The starting design was an antibody Fv that sat against strands and loops of a lipoyl domain-containing protein from Pseudomonadota, gripping mainly with CDR-H2 and CDR-H3. None of these binders was made or tested; their structures and binding outcomes are all predictions.

Target: MSAVSLNVDAWKDIDPATEALVDKWLVAEGAAVRAGQVLANVVLVKSNMDVVAPASGRLERILVKPGETFGKGKPIAELKESA

Starting design: VH: QVQLVQSGAEVKKPGSSVKVSCKASGGTYSNYAFGWVRQAPGQGLEWVGSVFLVTGVANYARKFQGRVTITADKSSNIAYMELTSLRFEDTAVYYCAREEYVYDDDGEPSNDYVMDVWGQGTTVTVSS VL: QSALTQPPSASGSPGQSVTISCTGTYNDVGDFDFVSWYQQHAGKVPKLMIFEVSKRPSGVPDRFSGSKSGNTASLTVSGLQAEDEADYYCSSFDLTDDELVFGGGTKLTVL

Predicted structure:
């Protein structure tokens, strides 16, 4: 299992306690995904950002749903990697 | 509606390279990959690889690893497939296609991604 | 090479039903619902007929249906018509090799 998260560099020059908002998931739980695929759109301090799959595999579980927030470094999904 | 238009037919010698282009028009949604599928004369479909337009990350079938490079240009919406060290067996029609999920009426994506939009194909002939 | 196994040919008379099999492994067919079916007429590009094992895209008639049992997926064409004469390919995403995999194709002949 690999964690899917927004790169912590997104909080550069931002209060590290600031939370991001998940705007939309572009894939469902159980979906086949590939490395480099955009999985979710999120918002951090009015900036729209993409969360990208770190590896190919199956998106096993969404941890942060649309409309929910998450802190710096927190996973928003779990990925079961292919080999 | 998205349309895919590919570059024209190529005739190449063994040992050379070919670069096929695929231009997408009629859409701005970025959660697609450009997939490449080839079909040799009288043969079946064979996936070559894909590239995500937004991230530029490519994935390749093991059979082609080391001989193929697939790239995309975000500003022009063009994907490219380059195949090197051509062999007679590389003679085929090369298709590009959008690899995408199917969305239901609630906007929920499928778990499977599919190729519903195809380019017209590019015939590559390798002969001496 | 990882491949999905299809019979090379199938045939039926108008109005009959024909079933085309697609056999893989647990890791490409059995475990997941990533099976799709494509129809290709001679000289044409492939057309998506079935996705997620059994779902039809808009515009595909309901006489095309899909199912799966164990490591074998099936496409059934009922009420067979002359225009159904084509090559049919199954596909699935192989999570082990991180590849999209096609079957070898089945040439369906309408007698």
């Amino acid at each position: 299992m690999s964690a899917v998260s927004l790169n912590v560099d997104a909080w550069k020059d931002i209060d590290p306690a600031t939370e991001a908002l998940v705007d939309k998931w572009l894939v469902a739980e159980g979906a086949a995904v590939r490395a480099g695929q955009v999985l979710a759109n999120v918002v951090l301090v009015k900036s729209n950002m993409d969360v990208v799959a770190p590896a190919s595999g199956r998106l096993e579980r969404i941890l942060v749903k649309p409309g929910e927030t998450f802190g710096k470094g927190k996973p928003i999904a779990e990925l079961k990697e292919s080999a | 509606q998205v349309q895919l238009v590919q570059s024209g037919a190529e005739v190449k010698k063994p040992g050379s390279s070919v670069k096929v282009s695929c231009k997408a028009s009629g859409g701005t949604y970025s959660n697609y990959a450009f997939g490449w599928v080839r079909q040799a004369p009288g043969q079946g479909l064979e996936w070559v690889g894909s590239v995500f337009l937004v991230t530029g990350v490519a994935n390749y079938a093991r059979k082609f690893q080391g001989r193929v490079t697939i790239t995309a240009d975000k500003s022009s919406n063009i994907a490219y497939m380059e195949l090197t060290s051509l062999r007679f067996e590389d003679t085929a029609v090369y298709y590009c296609a959008r690899e995408e999920y199917v969305y239901d009426d609630d906007g929920e994506p499928s778990n499977d991604y599919v190729m519903d939009v195809w380019g017209q194909g590019t015939t590559v002939t390798v002969s001496s | 090479q990882s491949a999905l196994t299809q019979p090379p040919s199938a045939s039926g008379s108008p109005g009959q039903s024909v079933t085309i099999s697609c056999t893989g492994t647990y890791n490409d067919v059995g475990d997941f619902d990533f099976v799709s079916w494509y129809q290709q007429h001679a000289g044409k590009v492939p057309k998506l007929m079935i996705f997620e094992v059994s779902k039809r895209p808009s515009g595909v008639p309901d006489r095309f249906s899909g199912s799966k049992s164990g490591n074998t997926a099936s496409l059934t064409v009922s009420g067979l018509q002359a225009e159904d004469e084509a090559d049919y390919y199954c596909s699935s995403f192989d999570l082990t090799d991180d590849e999209l995999v096609f079957g070898g194709g089945t040439k369906l002949t309408v007698l």

Numbering runs sequentially along each chain. Target R34 lay at the centre, held by a salt bridge from heavy-chain E99, hydrogen bonds from heavy-chain S50 and Y113, and aromatic rings from both chains. Beside it, CDR-H3 covered target V27 to A32, while the light chain reached target S56 to R58. Each mutant was built on the best design so far, and its edits were carried forward only if it improved on that design.

## Mutant 1: heavy-chain 50 and 54

The heavy-chain edits were S to W at position 50, which had hydrogen-bonded to target R34, and V to M at position 54, which had rested on target V38. By the model, the mutant was far less likely to bind. No reliable pose emerged, so crowding of the arginine by tryptophan is only a guess.

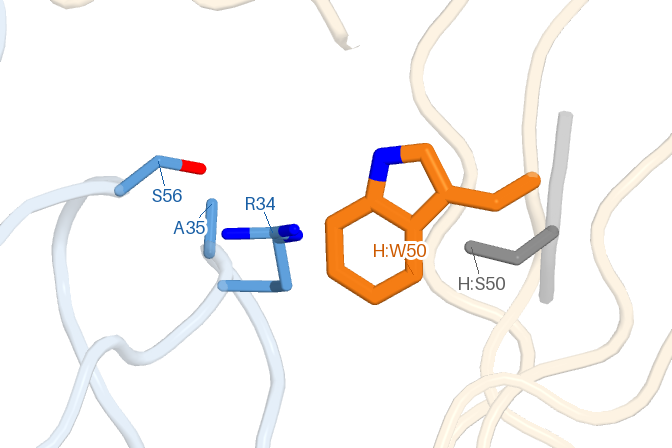
Heavy-chain S to W at position 50 near target R34, A35 and S56, with the old side chain gray, the new one orange and the target blue. Here and below, any dashes link polar atoms that lie close in one sampled model; the text counts only contacts that most of the models share.

## Mutant 2: heavy-chain 101, light-chain 93

Y to W at heavy-chain position 101 came with F to V at light-chain position 93. The tyrosine had covered target V27 and A31 and hydrogen-bonded to target Q37 and the A32 backbone; the phenylalanine had flanked target R34. The model judged binding far less likely and could not place the antibody with confidence. Resizing either side chain may have spoiled the fit.

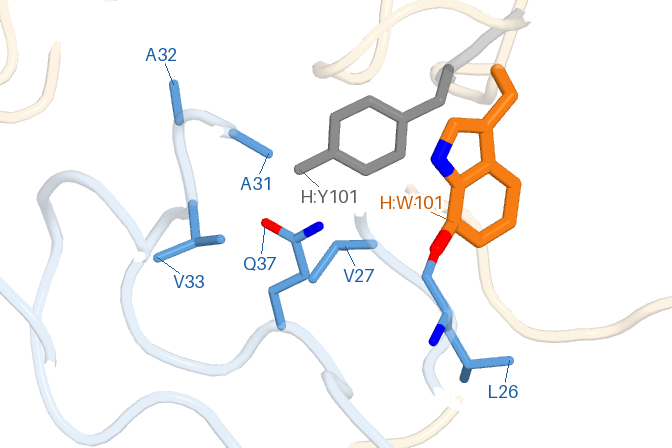
Heavy-chain Y to W at position 101, with target V27, A31, A32 and Q37.

## Mutant 3: heavy-chain 57 and 101

The heavy chain took V to I at position 57, which had touched target G36, and Y to F at position 101, removing the hydroxyl from the tyrosine bonded to target A32 and Q37. Binding became far less likely in the model. The pose was uncertain, leaving lost hydrogen bonds as a plausible but unconfirmed cause.

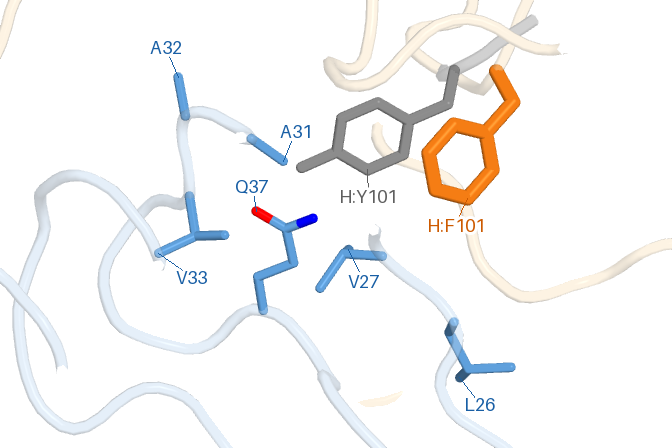
Heavy-chain Y to F at position 101, with target V27, A31, A32 and Q37.

## Mutant 4: heavy-chain 111 and 113

The edits were N to S at heavy-chain position 111 and Y to I at heavy-chain position 113. The asparagine had touched target G30 and A31 and paired backbones with A32; the tyrosine had lain against target A32 and R34, hydrogen-bonding to the latter. This mutant was far more likely to bind, by the model, and both edits were kept. Serine retained the backbone bond and the A31 contact, while isoleucine only grazed the target. Smaller side chains may have let the loop settle, though the contacts alone do not explain the gain.

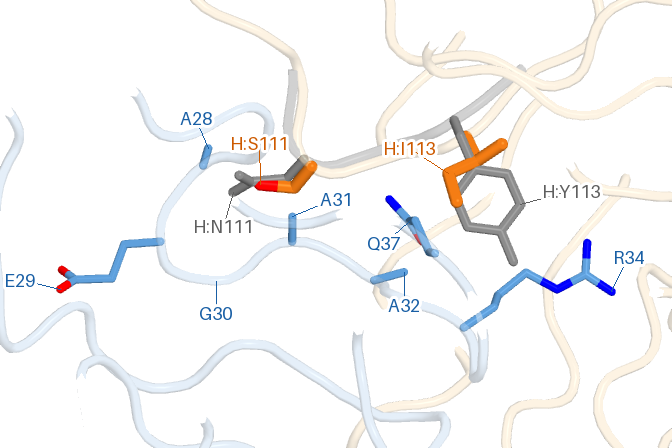
Heavy-chain N to S at position 111 and Y to I at position 113, with target A31, A32 and R34.

## Mutant 5: heavy-chain 113, light-chain 29 and 95

I to E at heavy-chain position 113 replaced that grazing isoleucine. The light chain took V to G at position 29, which had no stable contact, and L to S at position 95, which had covered target G57. The model rated the mutant less likely to bind. Glutamate formed a salt bridge with target R34 and a hydrogen bond with Q37, but serine left G57 and heavy-chain P109 left target V27. Lost packing perhaps outweighed the polar gains.

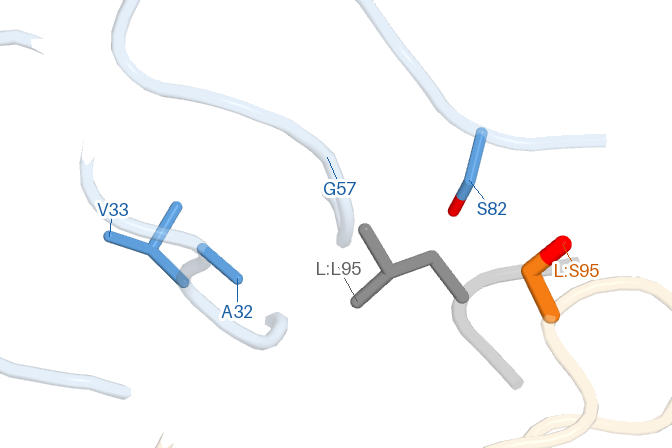
Light-chain L to S at position 95, with target G57 and S82.

## Mutant 6: heavy-chain 101, light-chain 28

Y to L at heavy-chain position 101 removed the ring spanning target V27, A31, A32 and Q37, while D to Q at light-chain position 28 altered a residue without a lasting contact. Predicted binding was far less likely. Leucine merely brushed target L26, suggesting that it could replace neither the ring's packing nor its hydrogen bonds.

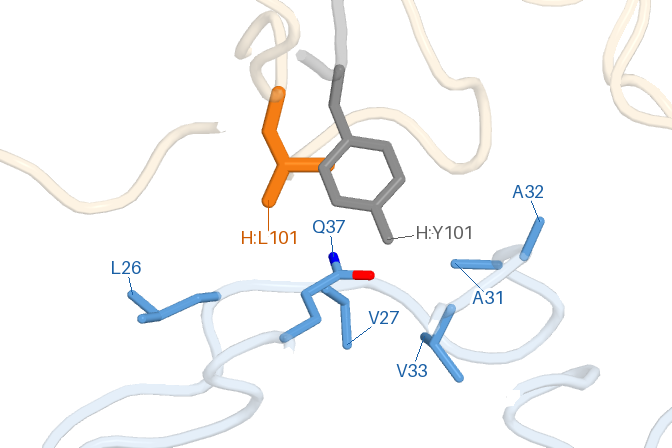
Heavy-chain Y to L at position 101, with target L26, V27, A32 and Q37.

## Mutant 7: heavy-chain 109 and 111

The heavy chain received P to D at position 109, which had rested on target V27, and S to K at position 111, which had met target A31 and A32. The result was far less likely to bind, according to the model. Aspartate made only glancing contacts, lysine lay near target R58, and heavy-chain Y101 lost its hold on target V27, A31 and A32. Charge repulsion and the loss of proline's rigidity probably displaced the loop.

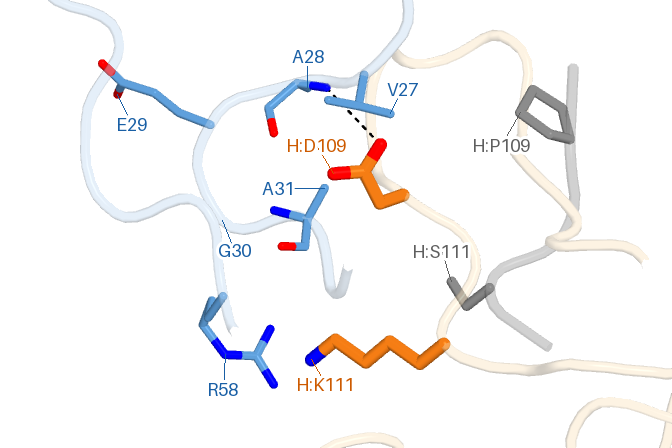
Heavy-chain P to D at position 109 and S to K at position 111, with the old binder laid onto the new pose near target V27, A31 and R58.

## Mutant 8: heavy-chain 99, light-chain 93 and 95

E to L at heavy-chain position 99 replaced the salt-bridge partner of target R34. Light-chain F to S at position 93 and L to P at position 95 changed residues lying on target R34 and G57, respectively. The model found binding less likely. None of the new residues gripped the target, and heavy-chain S50 lost its bond to the arginine. Heavy-chain D112 supplied a substitute salt bridge, apparently too little compensation.

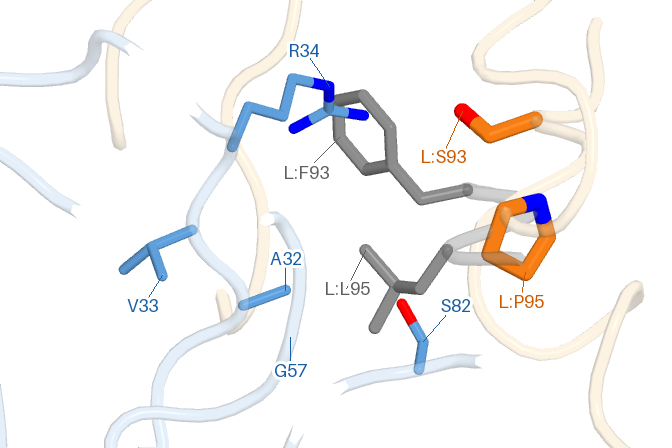
Light-chain L to P at position 95 and F to S at position 93, with target R34, G57 and S82.

## Mutant 9: heavy-chain 101, light-chain 34

Y to F at heavy-chain position 101, the partner of target A32 and Q37, now accompanied F to L at light-chain position 34, which had touched target A31, A32 and R58. By the model, this mutant was less likely to bind. The new phenylalanine kept only target V27, the leucine kept only A32, and heavy-chain S111 lost its backbone bond. The tyrosine hydroxyl may help seat the loop, although its effect was not isolated.

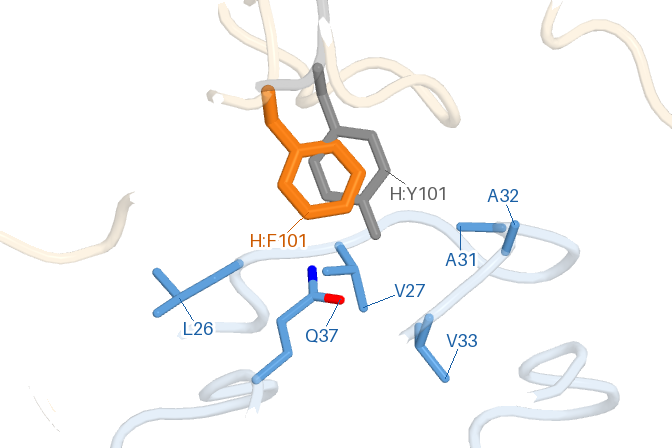
Heavy-chain Y to F at position 101, with target V27, A32 and Q37.

## Mutant 10: heavy-chain 54, light-chain 99

V to S at heavy-chain position 54, which had rested on target V38, was paired with E to D at light-chain position 99, which had no settled contact. Binding was more likely in the model, and both edits were carried forward. Serine skimmed V38, while aspartate lay against target R34 and hydrogen-bonded to S56. Heavy-chain N59 and light-chain L95 gained bonds to the target backbone at A35 and A83, respectively. The shorter acid seemingly fitted better beside the arginine.

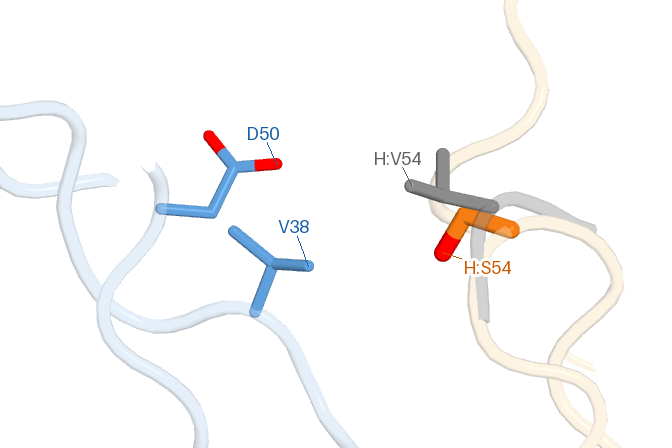
Heavy-chain V to S at position 54, with target V38 and D50.

## Mutant 11: heavy-chain 55, light-chain 99

The edits were T to A at heavy-chain position 55, which had bonded to the target G36 backbone, and D to S at light-chain position 99, which had engaged target R34 and S56. The model made this mutant far less likely to bind. Alanine still touched G36 and serine scarcely reached R34, but both hydrogen bonds vanished, as did that of heavy-chain N59. These losses probably added up.

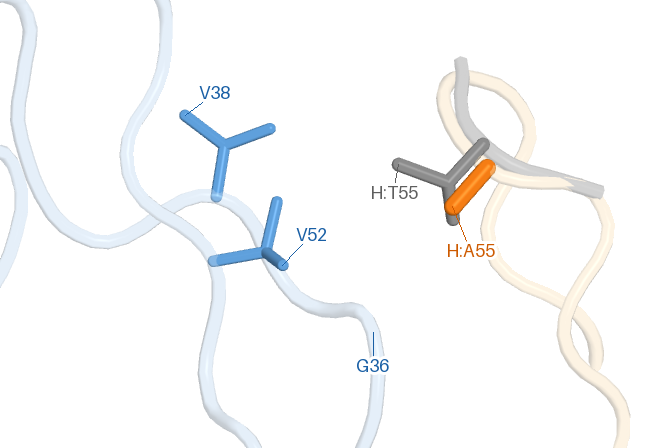
Heavy-chain T to A at position 55, with target G36, V38 and V52.

## Mutant 12: heavy-chain 54, light-chain 99

S to D at heavy-chain position 54, which had skimmed target V38, joined D to F at light-chain position 99, beside target R34 and S56. Binding was predicted to be less likely. The new aspartate found no partner, and phenylalanine touched R34 and S56 without a hydrogen bond. Packing alone seemed a poor substitute in this polar spot.

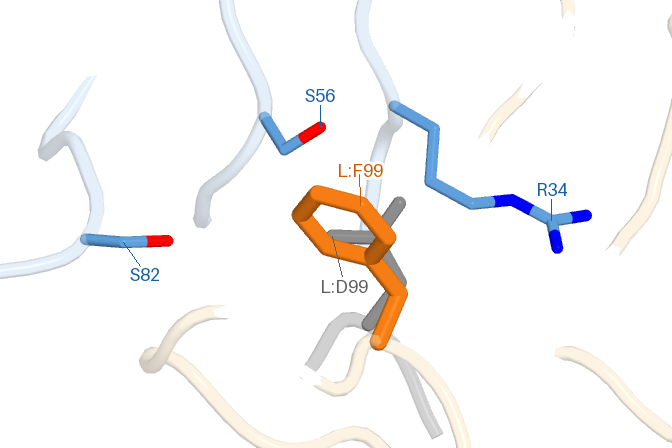
Light-chain D to F at position 99, with target R34, S56 and S82.

## Mutant 13: light-chain 31 and 95

The light chain took D to Y at position 31, which had formed a salt bridge with target K80, and L to D at position 95, which had covered target G57 and S82 and paired backbones with A83. By the model, binding became far less likely. Tyrosine hydrogen-bonded to K80 and aspartate to S82, but light-chain packing on target G57 and R58 diminished. Exposed hydrogen bonds presumably could not repay that loss.

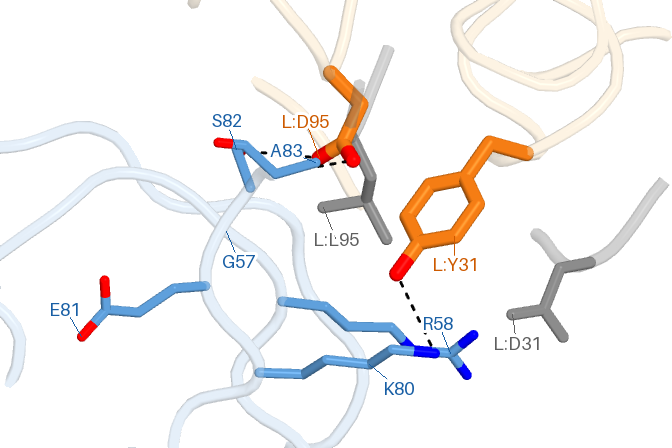
Light-chain L to D at position 95 and D to Y at position 31, with target G57, K80 and S82.

## Mutant 14: light-chain 31, 93 and 95

Three light-chain edits came together: D to L at position 31, F to Y at position 93 and L to P at position 95. The old residues had met target K80; A32, S56 and G57; and G57, S82 and A83, respectively. The model considered the mutant less likely to bind. All three still made contact, and tyrosine bonded to the target V33 backbone. However, the K80 salt bridge and A83 backbone bond disappeared, perhaps because leucine lacks a charge and proline an amide hydrogen.

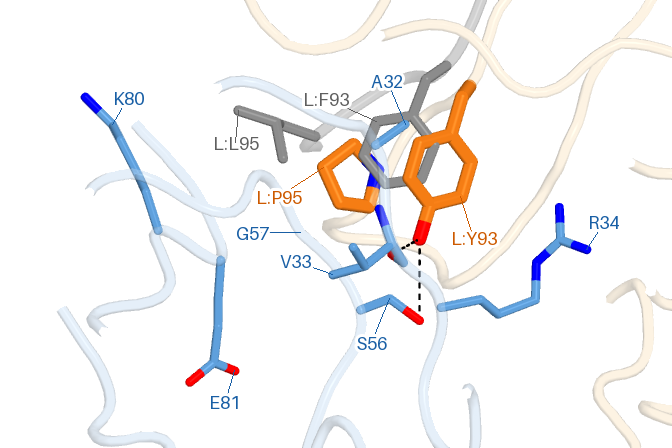
Light-chain F to Y at position 93 and L to P at position 95, with target V33, S56 and G57.

## Mutant 15: heavy-chain 109, light-chain 34

P to I at heavy-chain position 109, on target V27, was combined with F to M at light-chain position 34, on target A31, A32 and R58. This pair left the antibody far less likely to bind in the model. Isoleucine shifted to target L26, methionine disengaged, and heavy-chain S111 lost its backbone bond. The two rings may have braced this side of the interface.

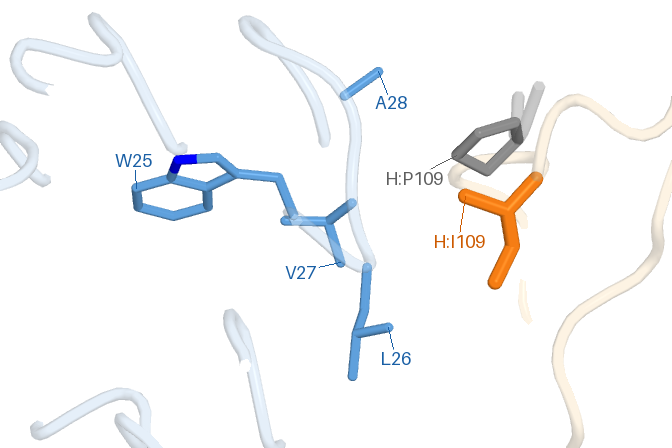
Heavy-chain P to I at position 109, with target L26, V27 and A28.

## Mutant 16: heavy-chain 29 and 110, light-chain 100

The heavy chain took Y to S at position 29, which had no stable contact, and S to G at position 110, which had brushed target A28 and A31. L to E at light-chain position 100 replaced a residue grazing target R34. The model found the mutant more likely to bind, and it became the best design so far. Glutamate formed a second salt bridge to R34, while contacts at the two heavy-chain positions stayed as they were. Charge pairing is the likeliest explanation, though no edit was tried alone.

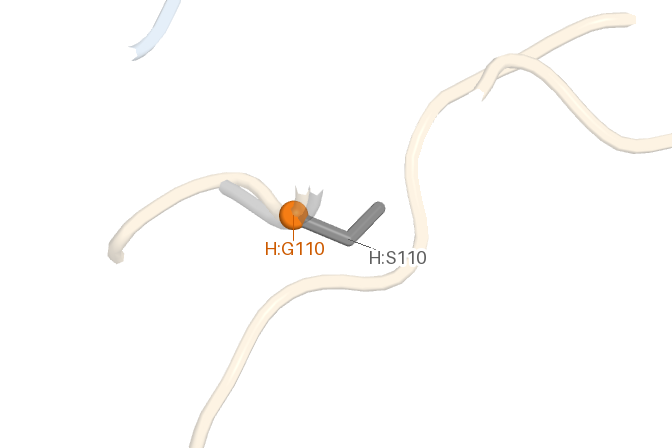
Heavy-chain S to G at position 110, with no target residue near enough to be drawn.

## Mutant 17: heavy-chain 31, light-chain 34 and 99

N to D at heavy-chain position 31 changed a residue skimming target L26 and V38. The light chain took F to R at position 34, on target A32 and R58, and D to E at position 99, on target R34 and S56. Binding was less likely, by the model. The aspartate lay near target D50, and the arginine, although bonded to the target A32 backbone, approached R34. Glutamate lost contact, and heavy-chain Y101 lost both hydrogen bonds. Repulsion between like charges probably contributed.

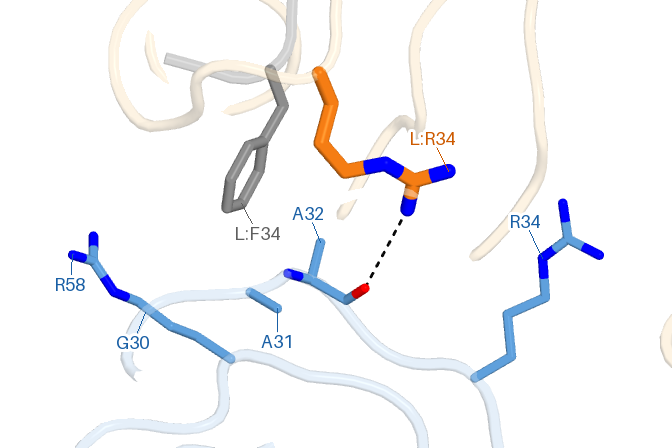
Light-chain F to R at position 34, with target A32, R34 and R58.

## What the target wants

The overall best was mutant 16, which also carried the edits of mutants 4 and 10. It had a confidently modelled interface and was predicted to be far more likely to bind than the start.

Final design: VH: QVQLVQSGAEVKKPGSSVKVSCKASGGTSSNYAFGWVRQAPGQGLEWVGSVFLSTGVANYARKFQGRVTITADKSSNIAYMELTSLRFEDTAVYYCAREEYVYDDDGEPGSDIVMDVWGQGTTVTVSS VL: QSALTQPPSASGSPGQSVTISCTGTYNDVGDFDFVSWYQQHAGKVPKLMIFEVSKRPSGVPDRFSGSKSGNTASLTVSGLQAEDEADYYCSSFDLTDDDEVFGGGTKLTVL

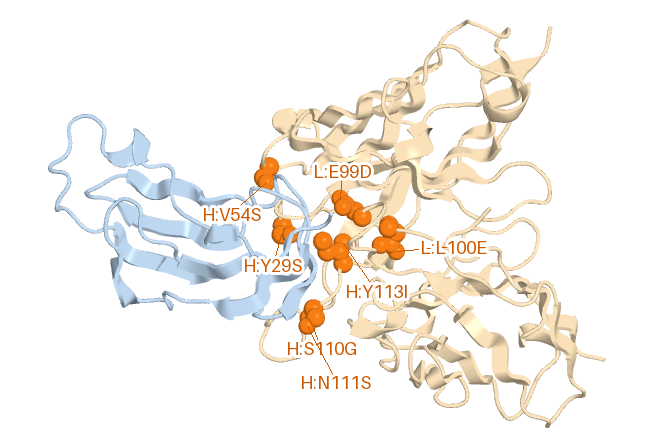
The final complex, with the target pale blue, the binder pale orange and side chains that differ from the start as orange spheres.

The predictions favor surrounding target R34 with well-placed acids: heavy-chain E99, light-chain E100 and the short light-chain D99, which also bonds to target S56. They favor hydrogen bonds to the target's exposed backbone, from heavy-chain Y101 and S111 at A32, N59 at A35 and T55 at G36. Compact residues at heavy-chain 111 and 113 did well together. Nonpolar packing completes the modelled site, with heavy-chain P109 on target V27, light-chain F34 and F93 on target A32, and light-chain L95 on target G57.

Because edits came in groups, individual preferences remain inferences. The predictions argue against replacing heavy-chain Y101, trading packing residues for polar ones, and placing like charges near target R34, R58 or D50.